# Redesigning a nanobody against cold-shock protein

The target is cold-shock protein: MANGTVKFFNQDKGFGFITPDDGGQDVFVHVSAVQGSTPLRDGQKVSYDLGQDRKTGKSKAENVRAI

The starting nanobody, numbered sequentially along its chain: QVQLVESGGGLVQPGGSLRLSCAASGSFSEYADHGWYRQAPGKQRELVAHISSLGIIKYADSVKGRFTISRDNAKNTVYLQMNSLKPEDTAVYYCNEEDYSRISSPEDYKKYEGSWGQGTQVTVSS

The two are predicted to dock like this:
């Protein structure tokens, strides 16, 4: 349950990063975690859940929604 | 860093088939792209086939209809099925993995090179 701003989203590769509103490290987002069918855009405000990649242990965004 | 090992190369007659395998030392990330590249003597390395993390597949024009890329995430292996081989397919074939979730900083994504195998030789000659 976090808010942030899309730092960039590469449509061709299907990934990007979110800058958290509270100033933490940027968070990886994959297109498969985005709710709805609308692509994320640079500067888009979003809500998301903070999750973890089970294989690598790195943080990732889940249930990402435009707000 | 994931290590990649290619296998399945060899000597084959024109019109023959080979199946290349690229096994990873660790689990494939669901966010990784994979590709096969080749380099013939005196030529630059060129893309042969690419499969994205979303399963989108692209081929070089010279191999369309003859080569098929596939990926088995349970076995952490990428394959290249090579049919109707021609002498001009003779090259060292390299496997590549790009896992963008491994990038430490979003600004460094332009410099990200991924992981490369050491290559497997394919020779098509009568």
């Amino acid at each position: 349950m976090a808010n942030g701003t899309v730092k960039f989203f590469n449509q061709d590769k299907g990934f990007g990063f979110i800058t958290p509103d509270d100033g933490g490290q940027d968070v990886f987002v994959h297109v498969s975690a985005v709710q709805g069918s609308t692509p994320l855009r640079d500067g888009q405000k979003v809500s998301y859940d903070l999750g973890q990649d089970r294989k690598t242990g790195k943080s990732k965004a889940e249930n990402v929604r435009a707000i | 860093q994931v290590q990649l090992v290619e296998s399945g190369g060899g000597l084959v007659q024109p019109g023959g088939s080979l199946r290349l395998s690229c096994a990873a030392s660790g689990s494939f990330s669901e966010y990784a792209d994979h590709g096969w590249y080749r380099q013939a003597p005196g030529k630059q390395r060129e893309l042969v086939a690419h499969i994205s993390s979303l399963g989108i597949i692209k081929y070089a024009d010279s191999v369309k209809g003859r080569f098929t890329i596939s990926r088995d995430n349970a076995k952490n292996t990428v394959y290249l099925q090579m049919n109707s081989l021609k002498p001009e397919d003779t090259a060292v074939y390299y496997c590549n993995e790009e896992d963008y979730s491994r990038i430490s900083s979003p600004e460094d994504y332009k410099k990200y090179e991924g992981s490369w195998g050491q290559g497997t030789q394919v020779t098509v000659s009568s």

All structures and binding outcomes here are computed predictions, not measurements.

## S29G/Y100S/S101A

Q: What happens when S29G/Y100S/S101A shrinks three binder side chains?

A: Binding is predicted to weaken. In CDR3, Y100 originally lies against target K13 and F15, hydrogen bonding to K13, while S101 touches target F28. CDR1's S29 has no steady partner. The variant cannot be placed reliably, and no single replacement can be blamed.

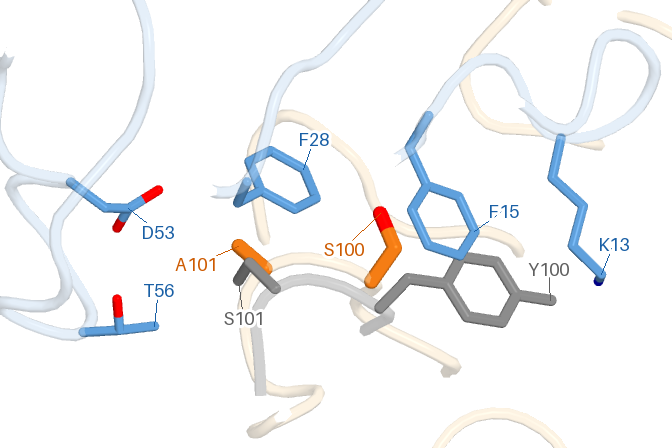
Y100S and S101A near target K13, F15 and F28, with old side chains gray, new ones orange and target residues blue. In every panel, a dashed line is a polar contact in that particular model; the text counts only contacts that most of the models share.

## L54D/R102T/Y109R

Q: How does redistributing charge with L54D/R102T/Y109R fare?

A: This variant is less likely to bind, by the model. Beforehand, CDR2's L54 touches target H30 and V31, R102's backbone bonds to target K58, and CDR3's Y109 meets target F8, N10, K13 and F15. Charges may suit the nonpolar patches poorly, but the new arrangement is uncertain.

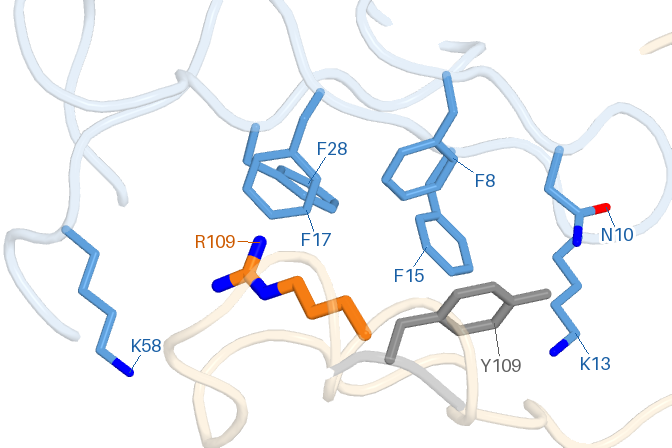
Y109R near target F8, N10, K13 and F15.

## E98Y/I103F/P106A

Q: What does E98Y/I103F/P106A do in CDR3?

A: It is predicted to weaken binding. E98 and I103 initially graze target K13 and F17, respectively, while P106 rests on target K7, F8, F17 and D26. Without a dependable structure for the variant, the cause stays open.

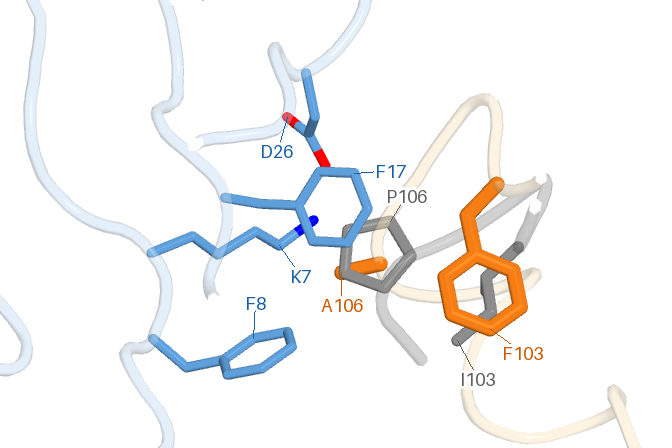
P106A and I103F beside target K7, F8, F17 and D26.

## P106A

Q: And P106A alone?

A: Predicted binding is about unchanged. Alanine keeps the contacts with target K7, F8 and F17 but loses D26, and binder S104 gains a hydrogen bond to target K58. The proline ring seems dispensable, though the starting design remains the running best.

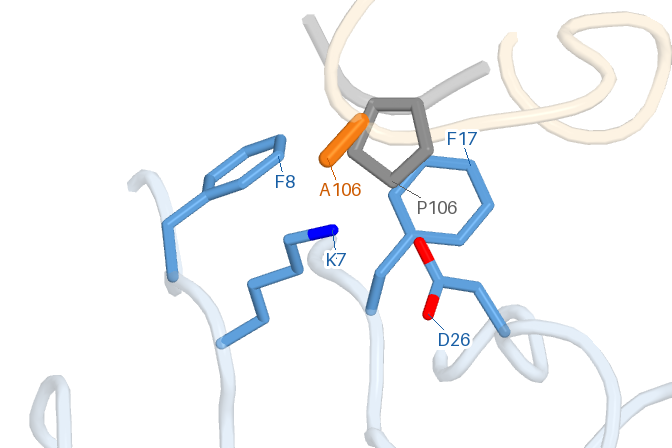
P106A beside target K7, F8, F17 and D26.

## S101Y

Q: What comes of adding a ring to CDR3 with S101Y?

A: The model finds binding about equally likely. Serine touches target F28, whereas tyrosine also reaches target D53, K58 and K60 and hydrogen bonds to the backbone of K58 and S59. Binder S27 slips off target K55. The added contacts bring no clear benefit, and serine stays.

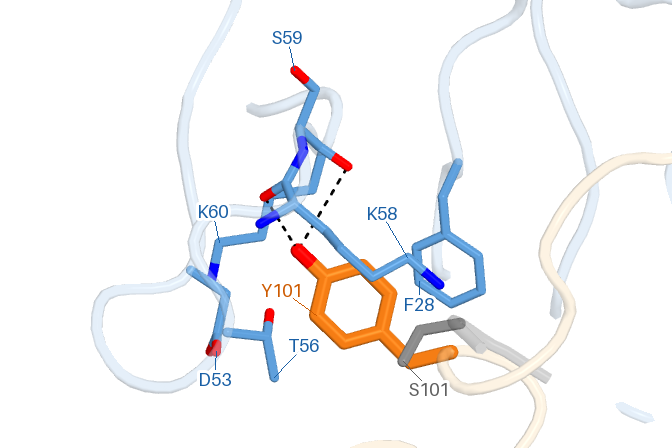
S101Y among target F28, D53, K58, S59 and K60.

## P106V

Q: How does the branched side chain of P106V compare?

A: Predicted binding stays level, with some doubt because the variant has no reliable placement. Whether valine inherits proline's contacts with target K7, F8, F17 and D26 is unknown, and it is not kept.

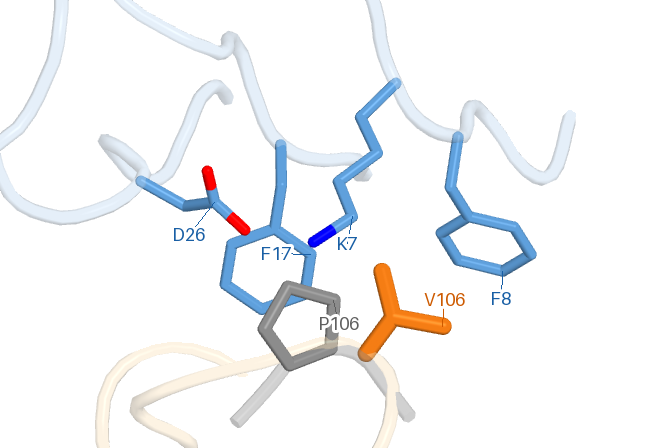
P106V near target K7, F8, F17 and D26.

## L54S

Q: What if L54S makes CDR2 more polar?

A: The nanobody is predicted to bind more weakly. Leucine leans on target H30 and V31, and serine may be too small or polar to substitute, although the new complex is too uncertain to show this.

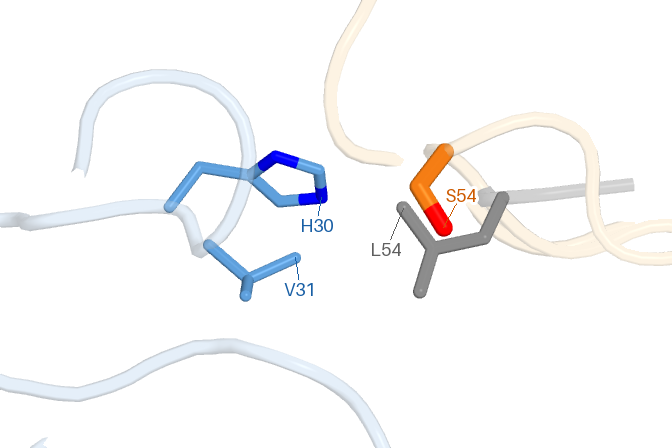
L54S beside target H30 and V31.

## S53N

Q: What does S53N do next door?

A: It is predicted to strengthen binding and joins the running best. Asparagine keeps serine's hydrogen bond to target H30 and adds one to the backbone of target K13. Its longer amide plausibly helps by bridging the two sites. Meanwhile, binder S101 eases away from target F28.

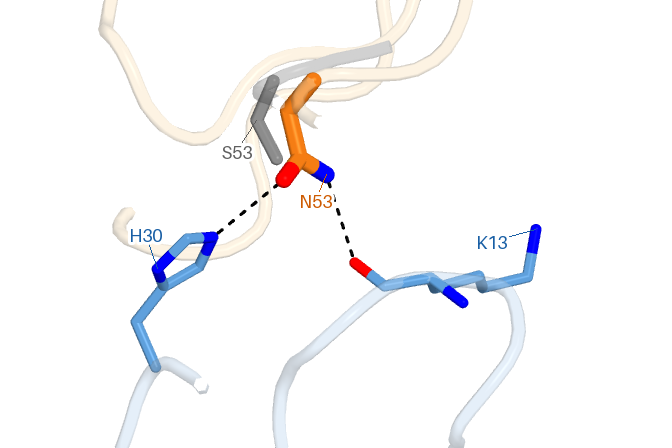
S53N with target K13 and H30.

## S101L

Q: How does S101L fare on this new background?

A: Predicted binding becomes much tighter, making this the running best. Where serine only brushes the surface, leucine settles against target F28, D53 and K58, probably covering the aromatic ring and the lysine's hydrocarbon stem. Tyrosine gave no gain, so shape may matter more than bulk, though it was tried without binder N53.

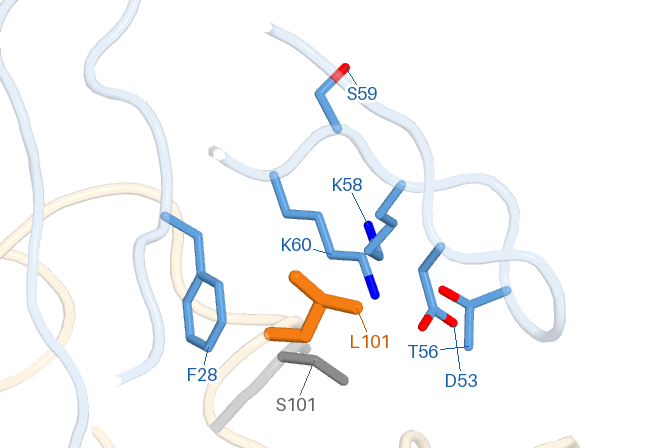
S101L among target F28, D53 and K58.

## F28L

Q: What about F28L, at the binder's own F28 in CDR1?

A: Predicted binding hardly moves, and the running best stands. Phenylalanine's backbone hydrogen bond to target K55 disappears, leaving leucine skimming target K55 and T56. That bond appears nonessential.

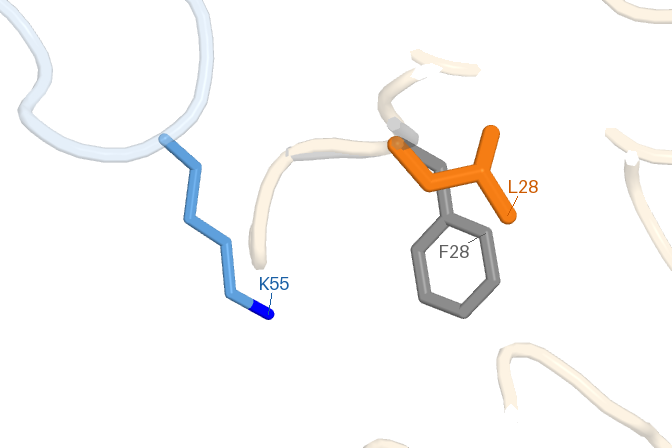
Binder F28L near target K55.

## F28Y

Q: And F28Y, which adds a hydroxyl to the ring?

A: The variant is about as likely to bind, by the model, and is set aside. The backbone bond to target K55 survives. With three side chains performing alike, this position seems tolerant.

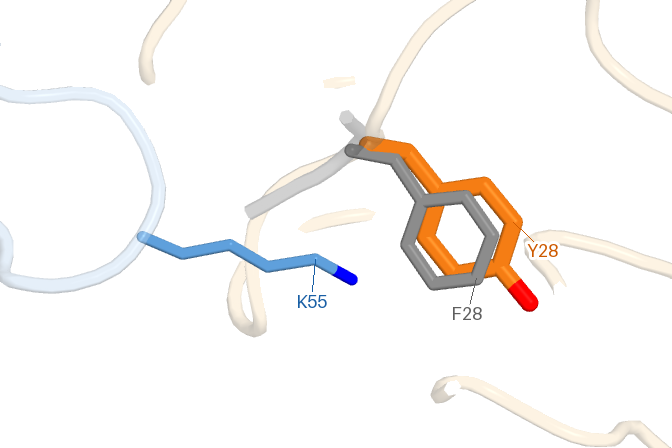
Binder F28Y near target K55.

## L54G

Q: What follows when L54G removes a CDR2 side chain?

A: Binding is predicted to weaken sharply. Leucine now only lightly touches target D12, K13, G14, H30 and V31, and glycine holds no lasting contact. Such faint contacts hardly explain the size of the loss, so added loop flexibility may contribute.

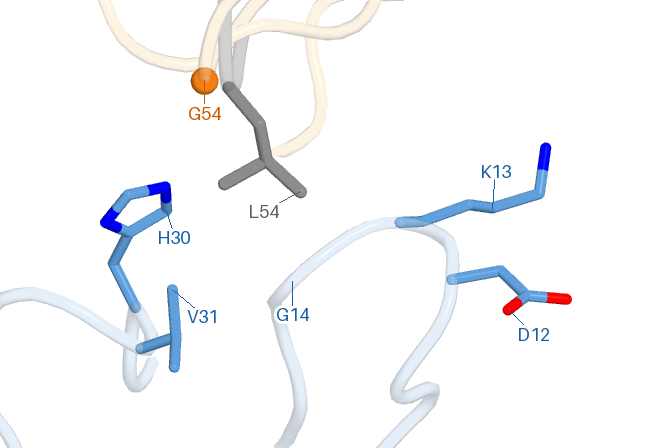
L54G near target D12, K13, G14, H30 and V31.

## Y100F/L101S/P106A

Q: How does CDR3 respond to Y100F/L101S/P106A?

A: The model makes binding less likely. F100 still lies against target K13 and F15 but lacks tyrosine's hydrogen bond to K13. S101 keeps target F28 while losing D53 and K58, and A106 adds a backbone hydrogen bond to target D26. Either of the first two replacements could account for the decline.

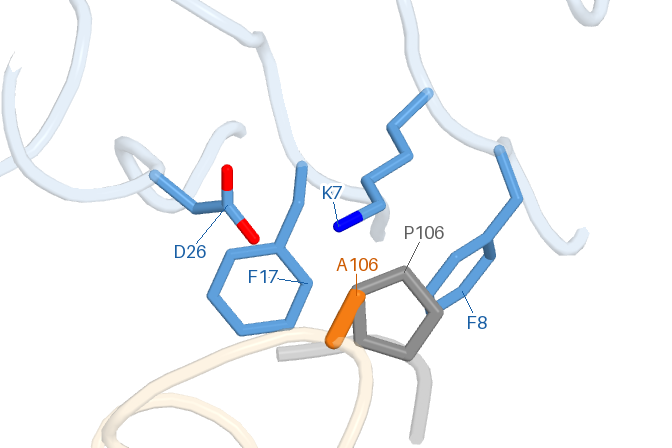
P106A beside target K7, F8, F17 and D26.

## Y100G

Q: What is the effect of Y100G?

A: Weaker binding is predicted. Glycine gives up tyrosine's hydrogen bond to target K13 and its packing with K13 and F15, merely grazing target F15, F17 and F28. The ring probably supplies coverage that backbone alone cannot.

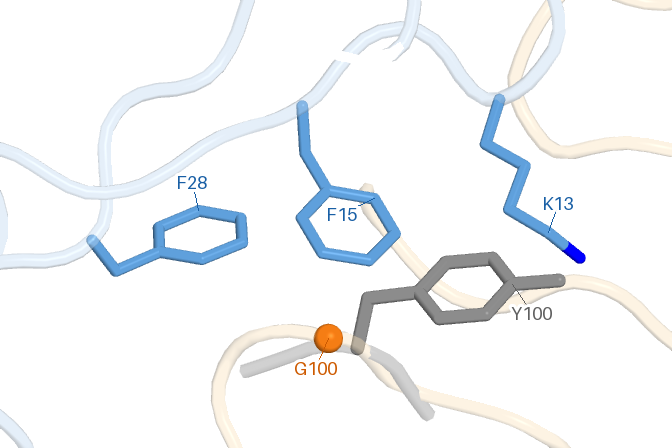
Y100G near target K13, F15 and F28.

## R102F/I103F/E107Y

Q: What if R102F/I103F/E107Y puts three more rings in CDR3?

A: The variant is predicted to bind far more weakly. F102, like arginine, scarcely reaches target K58, and position 103 shifts from target F17 to F15. Y107 touches target K7 but cannot form glutamate's salt bridge with it. That lost charge pair is a plausible cause, though no variant isolates it.

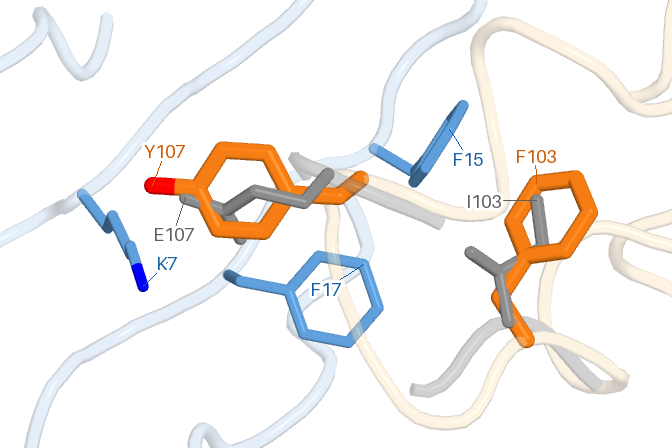
I103F and E107Y with target K7, F15 and F17.

## F28L/R102M/P106A

Q: What does the combination F28L/R102M/P106A do?

A: It is predicted to strengthen binding, and all three replacements enter the running best. L28 loses the backbone bond to target K55. M102 rests against target K58, perhaps because it lacks arginine's repelling positive charge. A106 keeps target K7, F8 and F17 and bonds through its backbone to D26, which binder S105 now touches too. F28L and P106A were each neutral earlier, hinting at methionine or a joint effect, but R102M is untested alone.

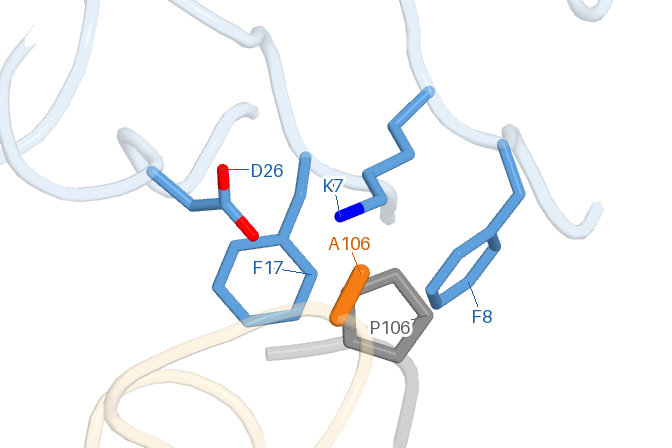
P106A with target K7, F8, F17 and D26.

## L101S

Q: What happens when L101S alone restores the original serine?

A: Predicted binding weakens. Serine retains target F28 but loses leucine's contacts with target D53 and K58, supporting the idea that leucine's fit across this patch matters.

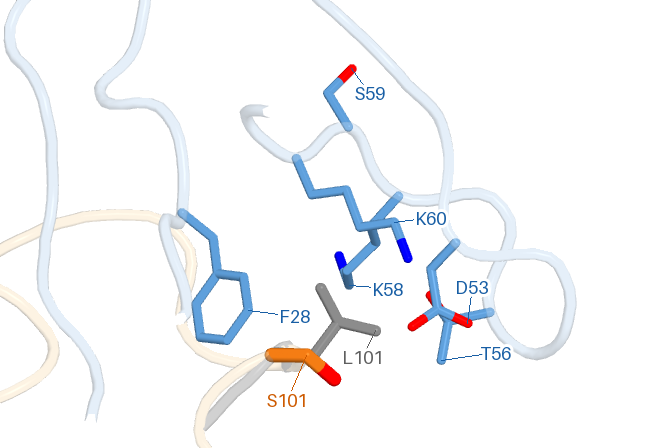
L101S among target F28, D53 and K58.

## Y100I

Q: How does Y100I, a nonpolar replacement without a ring, perform?

A: By the model, it is much less likely to bind. Isoleucine contacts target F15 and F28 but abandons K13. Farther along CDR3, S105 and A106 lose target D26, and A106 also loses target F17, suggesting that tyrosine helps seat the whole loop.

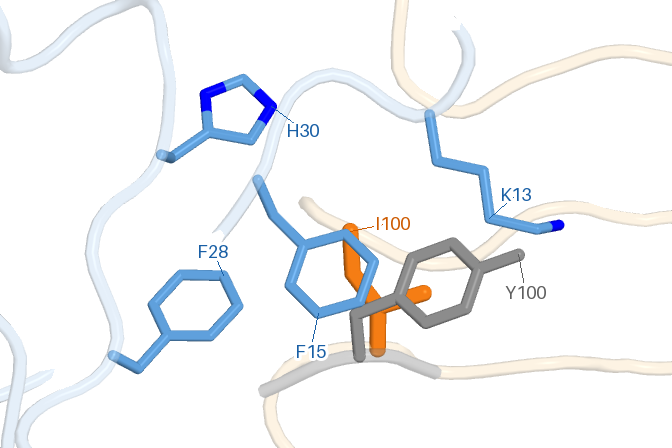
Y100I near target K13, F15 and F28.

## Y31K

Q: What does a positive charge from Y31K do in CDR1?

A: It is predicted to weaken binding greatly. Tyrosine lies against target F28 and H30 and hydrogen bonds to target K60, while lysine keeps only H30. Losing the ring and bringing a like charge toward target K60 may both hurt.

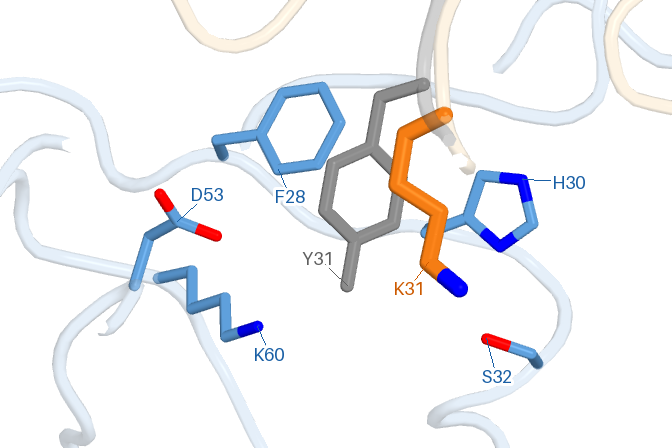
Y31K near target F28, H30 and K60.

## The final design: F28L/S53N/S101L/R102M/P106A

The best design overall has a confidently modelled interface and is predicted to bind far more tightly than the start: QVQLVESGGGLVQPGGSLRLSCAASGSLSEYADHGWYRQAPGKQRELVAHISNLGIIKYADSVKGRFTISRDNAKNTVYLQMNSLKPEDTAVYYCNEEDYLMISSAEDYKKYEGSWGQGTQVTVSS

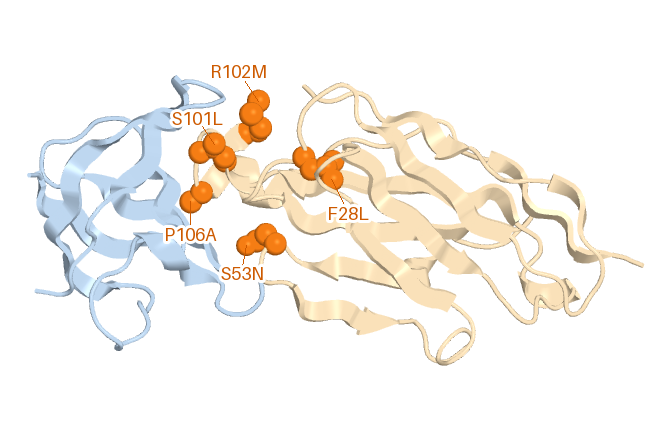
The final complex, with the target pale blue, the binder pale orange and side chains that differ from the start as orange spheres.

## What this target wants

The predictions favor covering the target's exposed aromatic residues while hydrogen bonding to their polar neighbors. Binder Y31 does this at target F28, H30 and K60, and binder Y100 at target F15 and K13. Leucine suits binder position 101, spanning target F28, D53 and K58. In CDR2, the model prefers N53, which bridges target K13 and H30, and L54 despite its light contacts.

The evidence is less direct for uncharged M102 beside target K58, Y109 over target F8 and F15, and acidic E107 near target K7, since these positions change only in combinations. Binder position 28 tolerates leucine or tyrosine, and 106 accepts alanine against target F8 and F17.

The predictions argue against shrinking binder L54 or L101, removing the rings of Y31 or Y100, and adding several aromatic side chains to CDR3 at once.